Q: The target is a DUF5082 domain-containing protein from Streptococcus: MGNKSELIQQYNEISAKSNALNAKIAELSEALKNLNNVSTTVDYILKNHENIKNNYNLAGTAYKNETEAEQTTVKIASEKFSKYKEDIAGELNAKILFLGFEAAACRTSMNTLSILIDMAKE

The starting nanobody, numbered sequentially rather than by an antibody scheme, is: QVQLVESGGGMVQPGGSLRLSCAASGFTFSSYQMSWVRRAPGKGPEWVSTIDSDGDSTNYADSVKGRFTISRDNAKNTLYLQMNSLKPEDTALYYCAAFNLYTGLIHWGQGTQVTVSS

Folding the sequences together gives this model.
Amino acid sequence: MGNKSELIQQYNEISAKSNALNAKIAELSEALKNLNNVSTTVDYILKNHENIKNNYNLAGTAYKNETEAEQTTVKIASEKFSKYKEDIAGELNAKILFLGFEAAACRTSMNTLSILIDMAKE
Amino acid sequence: QVQLVESGGGMVQPGGSLRLSCAASGFTFSSYQMSWVRRAPGKGPEWVSTIDSDGDSTNYADSVKGRFTISRDNAKNTLYLQMNSLKPEDTALYYCAAFNLYTGLIHWGQGTQVTVSS
Repeated sequence: MGNKSELIQQYNEISAKSNALNAKIAELSEALKNLNNVSTTVDYILKNHENIKNNYNLAGTAYKNETEAEQTTVKIASEKFSKYKEDIAGELNAKILFLGFEAAACRTSMNTLSILIDMAKE
Repeated sequence: QVQLVESGGGMVQPGGSLRLSCAASGFTFSSYQMSWVRRAPGKGPEWVSTIDSDGDSTNYADSVKGRFTISRDNAKNTLYLQMNSLKPEDTALYYCAAFNLYTGLIHWGQGTQVTVSS
């Protein structure tokens, strides 16, 4: 088994690693795109509440306090969703960039090995 | 064609500050989310921070939260990292990375060295 054959084996091993890294990056990139499209705003539309309030002249403190409590709960839920989205996005970015750095190293090694293999054809 | 050139590294004492810059060319900078990644001696790459394409959303690794601030100027095609309260553990080669979420393409700079020692 000559030196050229060993270089080809090393190339093939790194190529397989590079393919696996790129496939994982593609998966994580799709997940991040999907995450970015998730709405973090919880819209609680009180159109019917406003119509009921206006049409039936409901201005009592109890009704107002319940409506304000509902709006506060929706705001807190929206803030929690935003925080979760940010945390997951950070984890995805960290993993994508970690794998991307490793994939770039694989490409550099493969380029070097390709040159060495060509020289060994002598 | 595609270039990311980091600058602003250097030697600084613990507690000091540095501001890194990354000048971009050869691609539509405003379409890319931008990140800083660092590699300490003898260690693998570590994600530091990401800023989305319009600058509205930023995110940080726990180890740098409150000390580092990422920003971008899309008119100047430049990414920044303000590093305050630097620690010896921040010693690393800092890389600028551009990630196009839509295509999955990642562009890398060559890095700028930051050394924090007394």

A: All structures and binding outcomes here are computed predictions, not measurements.

Q: The first step is L101→D in the binder's CDR3, where leucine rests against target S29, L32 and K33. Does the swap make it bind better?

A: No, it is predicted to bind far worse, and the starting design stays as the template. No reliable pose emerges. A short, charged aspartate probably cannot replace leucine's nonpolar contact with target L32.

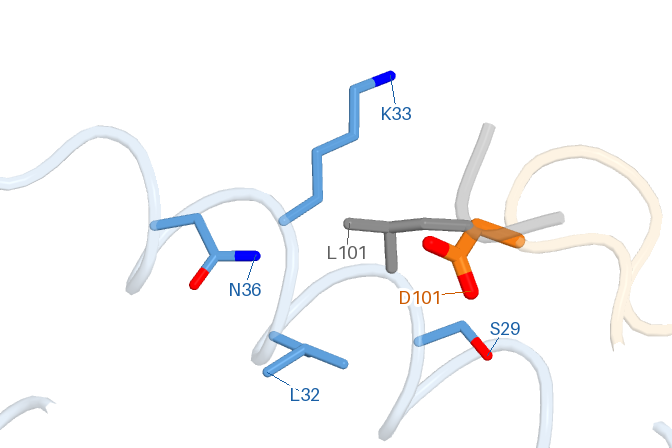
L101→D, with the old side chain in gray, the new one in orange and target S29, L32, K33 and N36 in blue. Here and below, any dashes link polar atoms that lie close in one sampled model; the discussion ignores those that don't recur across predictions.

Q: Binder N59 in CDR2 hydrogen-bonds to the backbone of target E86, and binder I106 in CDR3 grazes target I96, L97 and G100. How would binding shift with N59→V and I106→L?

A: It would likely weaken, so neither is kept. The valine lies against target E86 and A89, and the leucine against target G100. Binder F99 gains target I25, but framework P45, Y95 and W108 lose target F98, F101 and G100, respectively. Those losses may matter, though neither swap can be singled out.

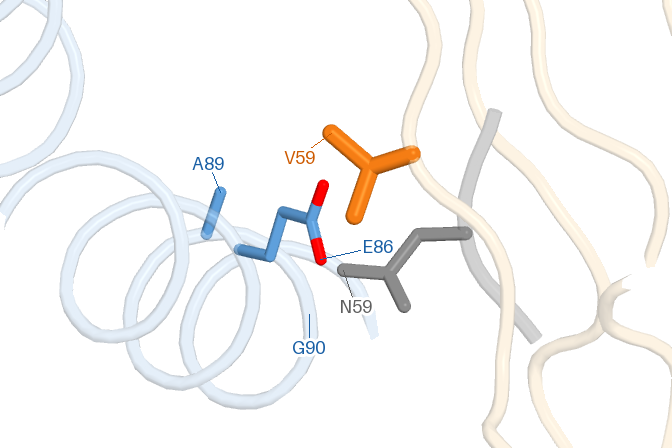
N59→V beside target E86, A89 and G90.

Q: Binder Q33 in CDR1 hydrogen-bonds to target N93. Predict the effect of Q33→F on complex formation.

A: It is predicted to be strongly disfavored, with no dependable pose. Phenylalanine cannot make that hydrogen bond, but this alone need not be the cause.

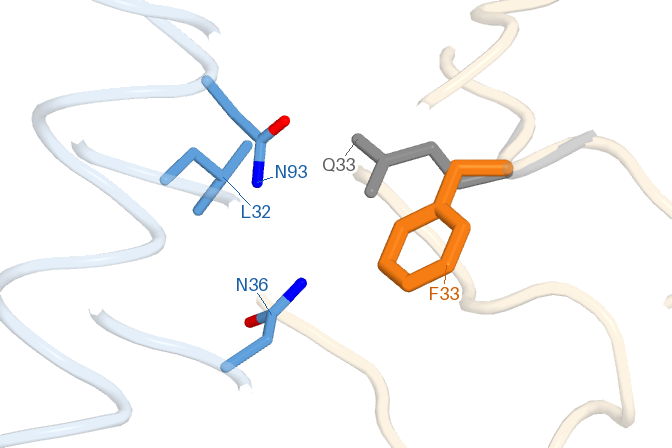
Q33→F laid onto the template's pose, near target L32, N36 and N93.

Q: Back at binder L101, which meets target S29, L32 and K33, is L101→Q an upgrade over the template?

A: No, it's a large predicted downgrade, and the binder's placement is uncertain. Glutamine is neutral, so polarity seems enough to cause trouble here, even without a charge.

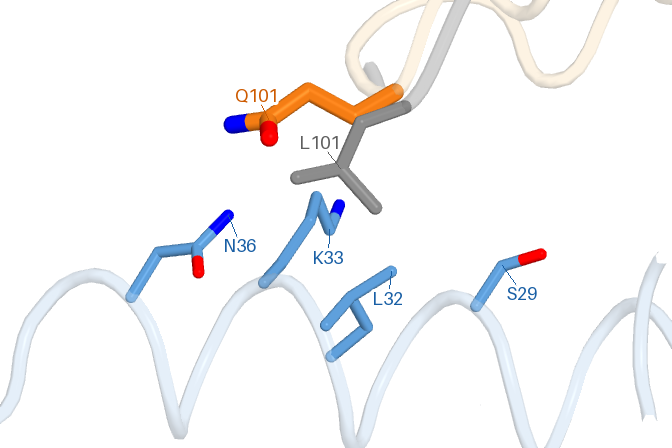
L101→Q laid onto the template's pose, with target S29, L32, K33 and N36.

Q: This step pairs Q33→I, at the binder's hydrogen bond to target N93, with G104→S, where CDR3 skims target S29. Does binding improve?

A: No, predicted binding falls sharply, leaving no trustworthy pose. The branched isoleucine may fit poorly, or the loop may need glycine's flexibility. The pair does not separate these possibilities.

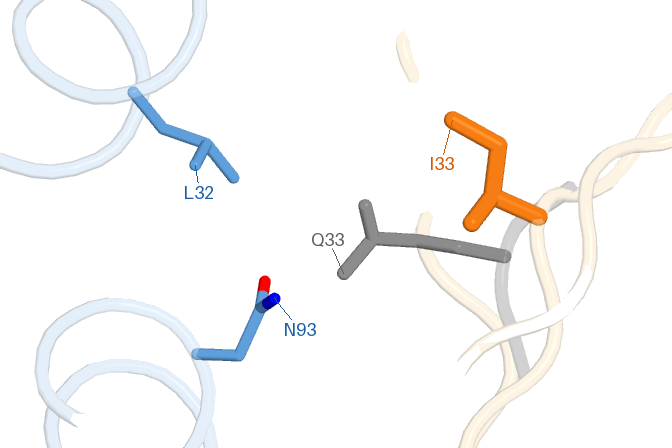
Q33→I near target L32 and N93.

Q: Binder T50 in CDR2 sits against target N93. How would binding shift with T50→V?

A: It would likely weaken a great deal, and the complex cannot be modelled with confidence. Valine has nearly threonine's shape but a methyl in place of the hydroxyl, which suggests that polarity matters beside this target asparagine.

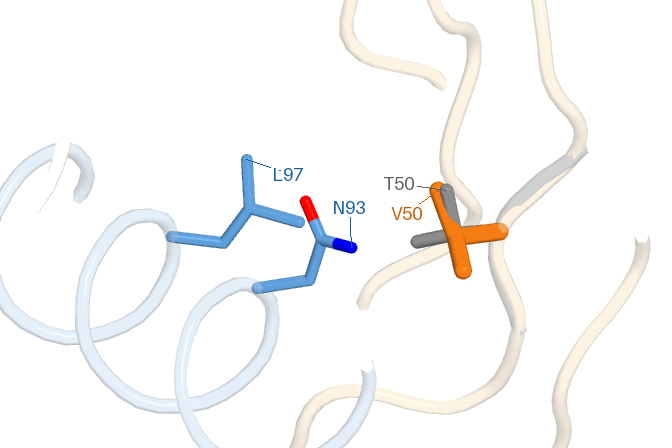
T50→V laid onto the template's pose, by target N93 and L97.

Q: Binder F99 in CDR3 leans on target S29 and I96. What is the prediction for complex formation with F99→N?

A: It is predicted to be favored, and this variant becomes the template. The asparagine only brushes those two residues, while binder S35 gains contact with target L97. Removing a bulky ring may let the neighboring surface settle closer.

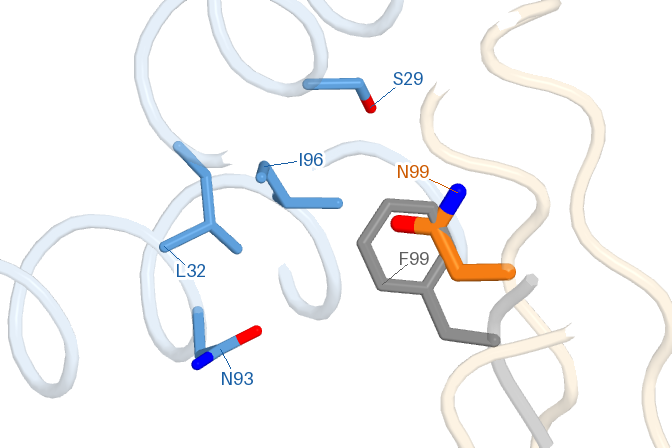
F99→N among target S29, L32, N93 and I96.

Q: Binder N99 now brushes target S29 and I96, and binder Y102 lies against target K33. Is N99→H with Y102→D an upgrade?

A: Yes, it's a predicted upgrade, and both swaps enter the template. The histidine fits against target S29 and I96 and hydrogen-bonds to the serine, while the aspartate forms a salt bridge with target K33. Binder L101 loses target S29, and binder K65 is no longer close to the like-charged target K83. The new polar pairings plausibly help, though their separate shares are unknown.

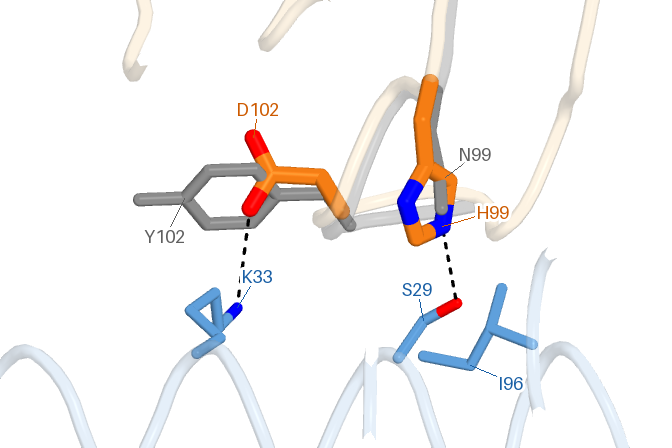
N99→H and Y102→D with target S29, K33 and I96.

Q: Binder S35 in CDR1 touches target L97, and binder D102 has that salt bridge. Do S35→T and D102→S make it bind better?

A: No, it is expected to bind worse. The new serine offers target K33 only a hydrogen bond, and the threonine scarcely reaches target L97, which also loses contact with binder I106. Binder K65 is near target K83 again. Weaker charge pairing and looser packing could both contribute.

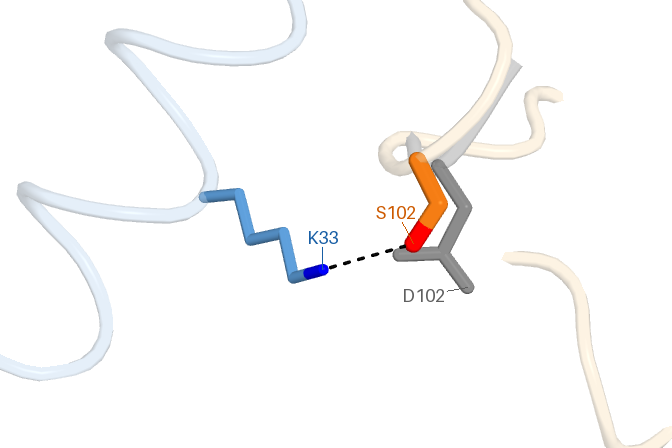
D102→S next to target K33.

Q: Binder G104 makes only glancing contact with target I25 and S29. How would binding shift if it took on G104→T?

A: It would likely weaken. The threonine reaches target A26, but binder H99 loses its packing against target S29. A side chain here may nudge CDR3 out of position, costing more than the added contact returns.

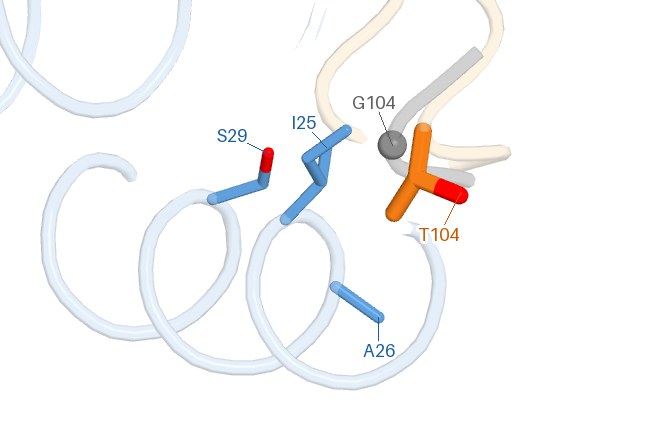
G104→T alongside target I25, A26 and S29.

Q: In this template, binder L101 contacts target L32 and K33. Predict how L101→Q affects complex formation now.

A: It is again predicted to be strongly disfavored, without a credible pose. Binder H99 and D102 apparently cannot make up for losing the hydrophobic side chain between them.

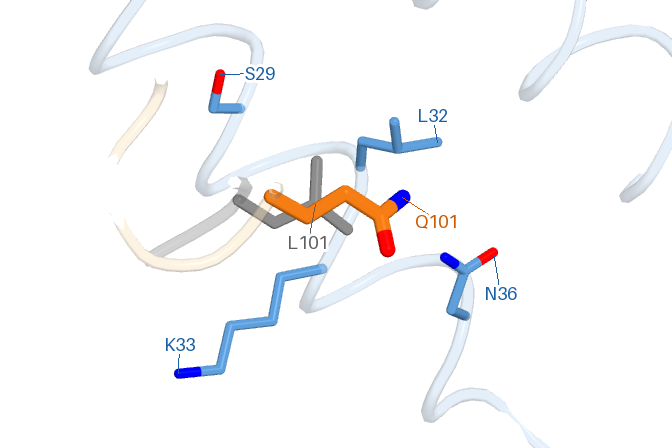
L101→Q facing target S29, L32, K33 and N36.

Q: Binder Q33 still hydrogen-bonds to target N93. Is Q33→W an upgrade over the template?

A: No, it's predicted to be a sideways move, so glutamine stays. Tryptophan trades the hydrogen bond for packing against target L32 and N36, and binder I106 loses target L97. The bond therefore looks replaceable, perhaps by enough new packing. The contacts do not explain why phenylalanine fares so much worse on the earlier template.

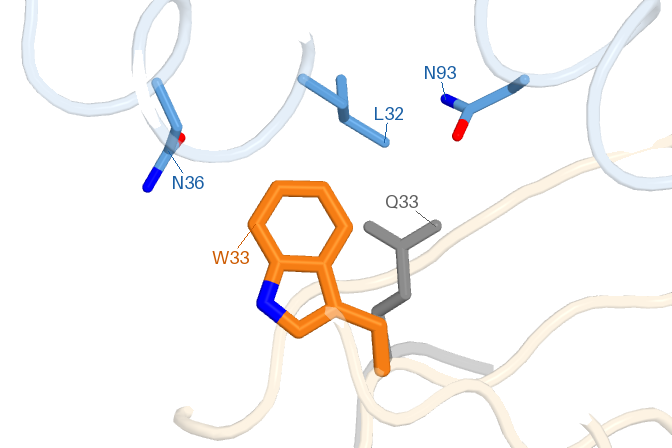
Q33→W with target L32, N36 and N93.

Q: Binder N59 hydrogen-bonds to the backbone of target E86. Does N59→Y improve binding?

A: No, predicted binding stays about the same, and the template keeps asparagine. Tyrosine lies along target E86 and A89, which may offset the lost bond, while binder K65 comes near target K83. Valine meets the same residues in its paired step, so that decline could reflect its smaller size or the accompanying I106→L.

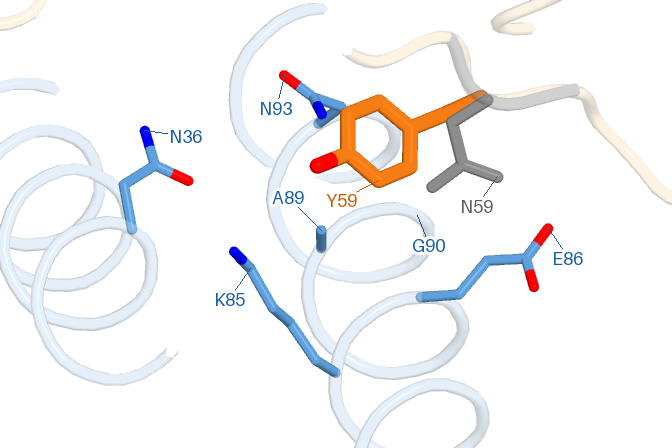
N59→Y near target residues including E86, A89 and G90.

Q: How would binding shift with L101→I, where the binder's leucine meets target L32 and K33?

A: It would probably not shift, and leucine stays. Isoleucine holds both contacts, although binder H99 loses its packing against target S29. An aliphatic side chain of the same size seems to do the same job.

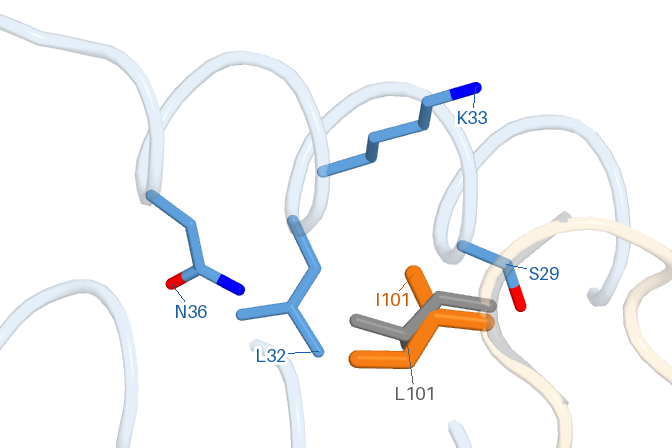
L101→I beside target S29, L32, K33 and N36.

Q: Binder A97, at the base of CDR3, is just within reach of target L97. Predict the outcome of A97→L for complex formation.

A: It is predicted to be heavily disfavored. The new leucine still hardly meets target L97. Binder W47 and I106 lose that residue, binder Y95 loses target F101, and binder K65 approaches target K83. Binder P45 and N59 do gain packing on target L97 and E86, respectively, but the added bulk probably disturbs the surrounding fit.

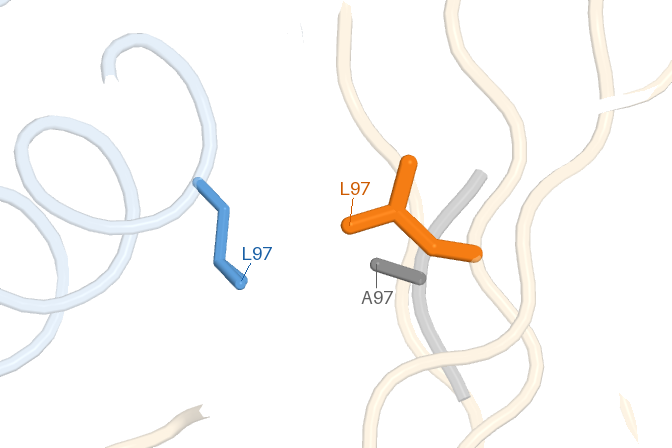
Binder A97→L opposite target L97.

Q: Binder L101 touches target L32 and K33, and binder D102 pairs with that lysine's charge. Is L101→M with D102→Y an upgrade?

A: No, it's a predicted downgrade. Methionine keeps only target L32, and tyrosine rests on target K33 without a salt bridge. Either change could be loosening the hold on the lysine.

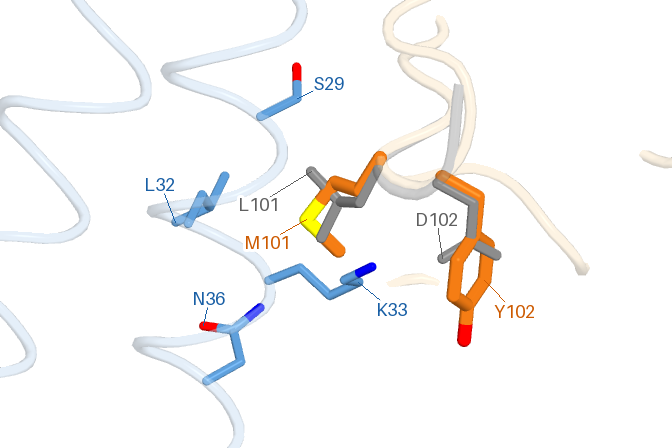
L101→M and D102→Y with target S29, L32, K33 and N36.

Q: Take L101→Q, at the binder's contact with target L32 and K33, plus G104→W, where it skims target I25 and S29. Does that bind better?

A: No, modelled binding is far worse, and no convincing pose appears. L101→Q alone does this on the same template, so the step says little about the tryptophan.

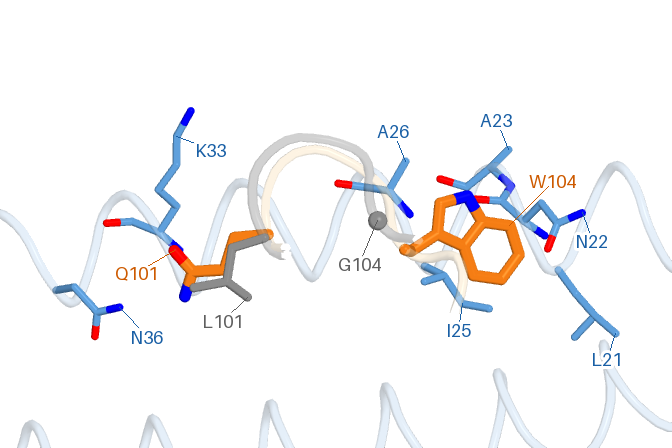
L101→Q and G104→W laid onto the template's pose, near target residues including I25, A26 and K33.

Q: With binder L101 against target L32 and K33, and binder D102 salt-bridged to the lysine, how would L101→F and D102→E shift binding?

A: It would likely weaken greatly. Phenylalanine retains only target L32, glutamate finds no stable target partner, and binder K65 sits near target K83. Keeping the negative charge does not guarantee the salt bridge: the longer acid, the neighboring ring or both may spoil the geometry.

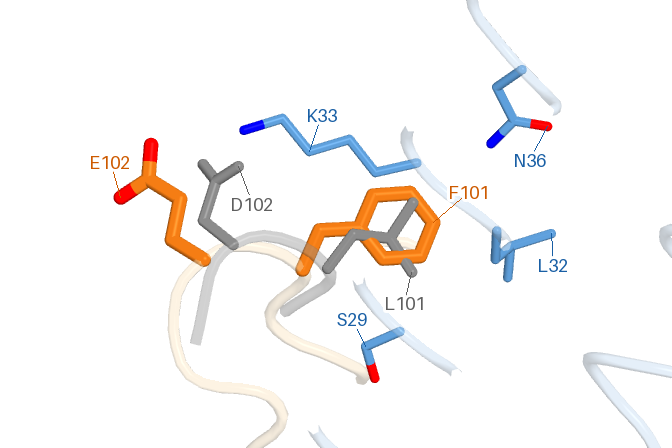
L101→F and D102→E by target S29, L32, K33 and N36.

Q: Which design ranks best overall?

A: The template carrying F99→H, reached by way of asparagine, and Y102→D. It is predicted to bind far better than the start, with a confidently modelled interface. Its sequence is: QVQLVESGGGMVQPGGSLRLSCAASGFTFSSYQMSWVRRAPGKGPEWVSTIDSDGDSTNYADSVKGRFTISRDNAKNTLYLQMNSLKPEDTALYYCAAHNLDTGLIHWGQGTQVTVSS

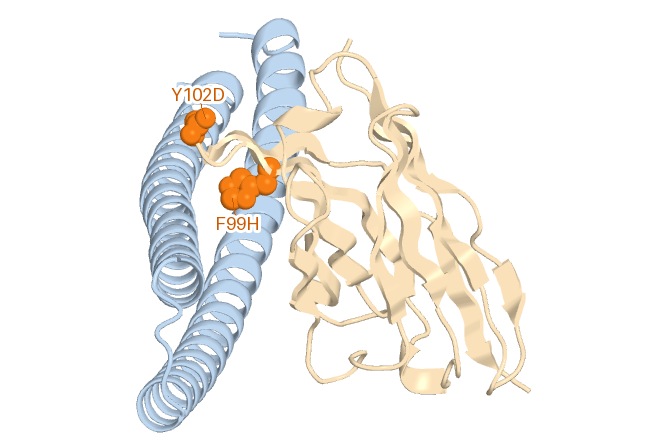
The whole final complex, with the target in pale blue, the binder in pale orange and the side chains that differ from the start as orange spheres.

Q: What does this target want from a binder?

A: The predictions favor broad cover of its helical, largely nonpolar patch at A94, L97, F98 and F101. The binder's framework V37, R39, P45, W47, Y95 and W108 supply this, helped by S35 and I106. Those framework positions are never swapped, so their role is inferred from contacts alone.

In CDR3, the predictions favor leucine or isoleucine at 101 against target L32 and K33, with histidine at 99 bonding to target S29 and aspartate at 102 pairing with target K33. They also favor keeping binder A97 and G104 small, and binder T50 polar beside target N93. Binder 33 accepts glutamine or tryptophan, and binder 59 asparagine or tyrosine, apparently trading a hydrogen bond for packing.

On the binder, they argue against aspartate or glutamine at 101, valine at 50, phenylalanine at 33 or 99, and added bulk at 97 or 104. They favor a new contact only when the surrounding fit largely survives it.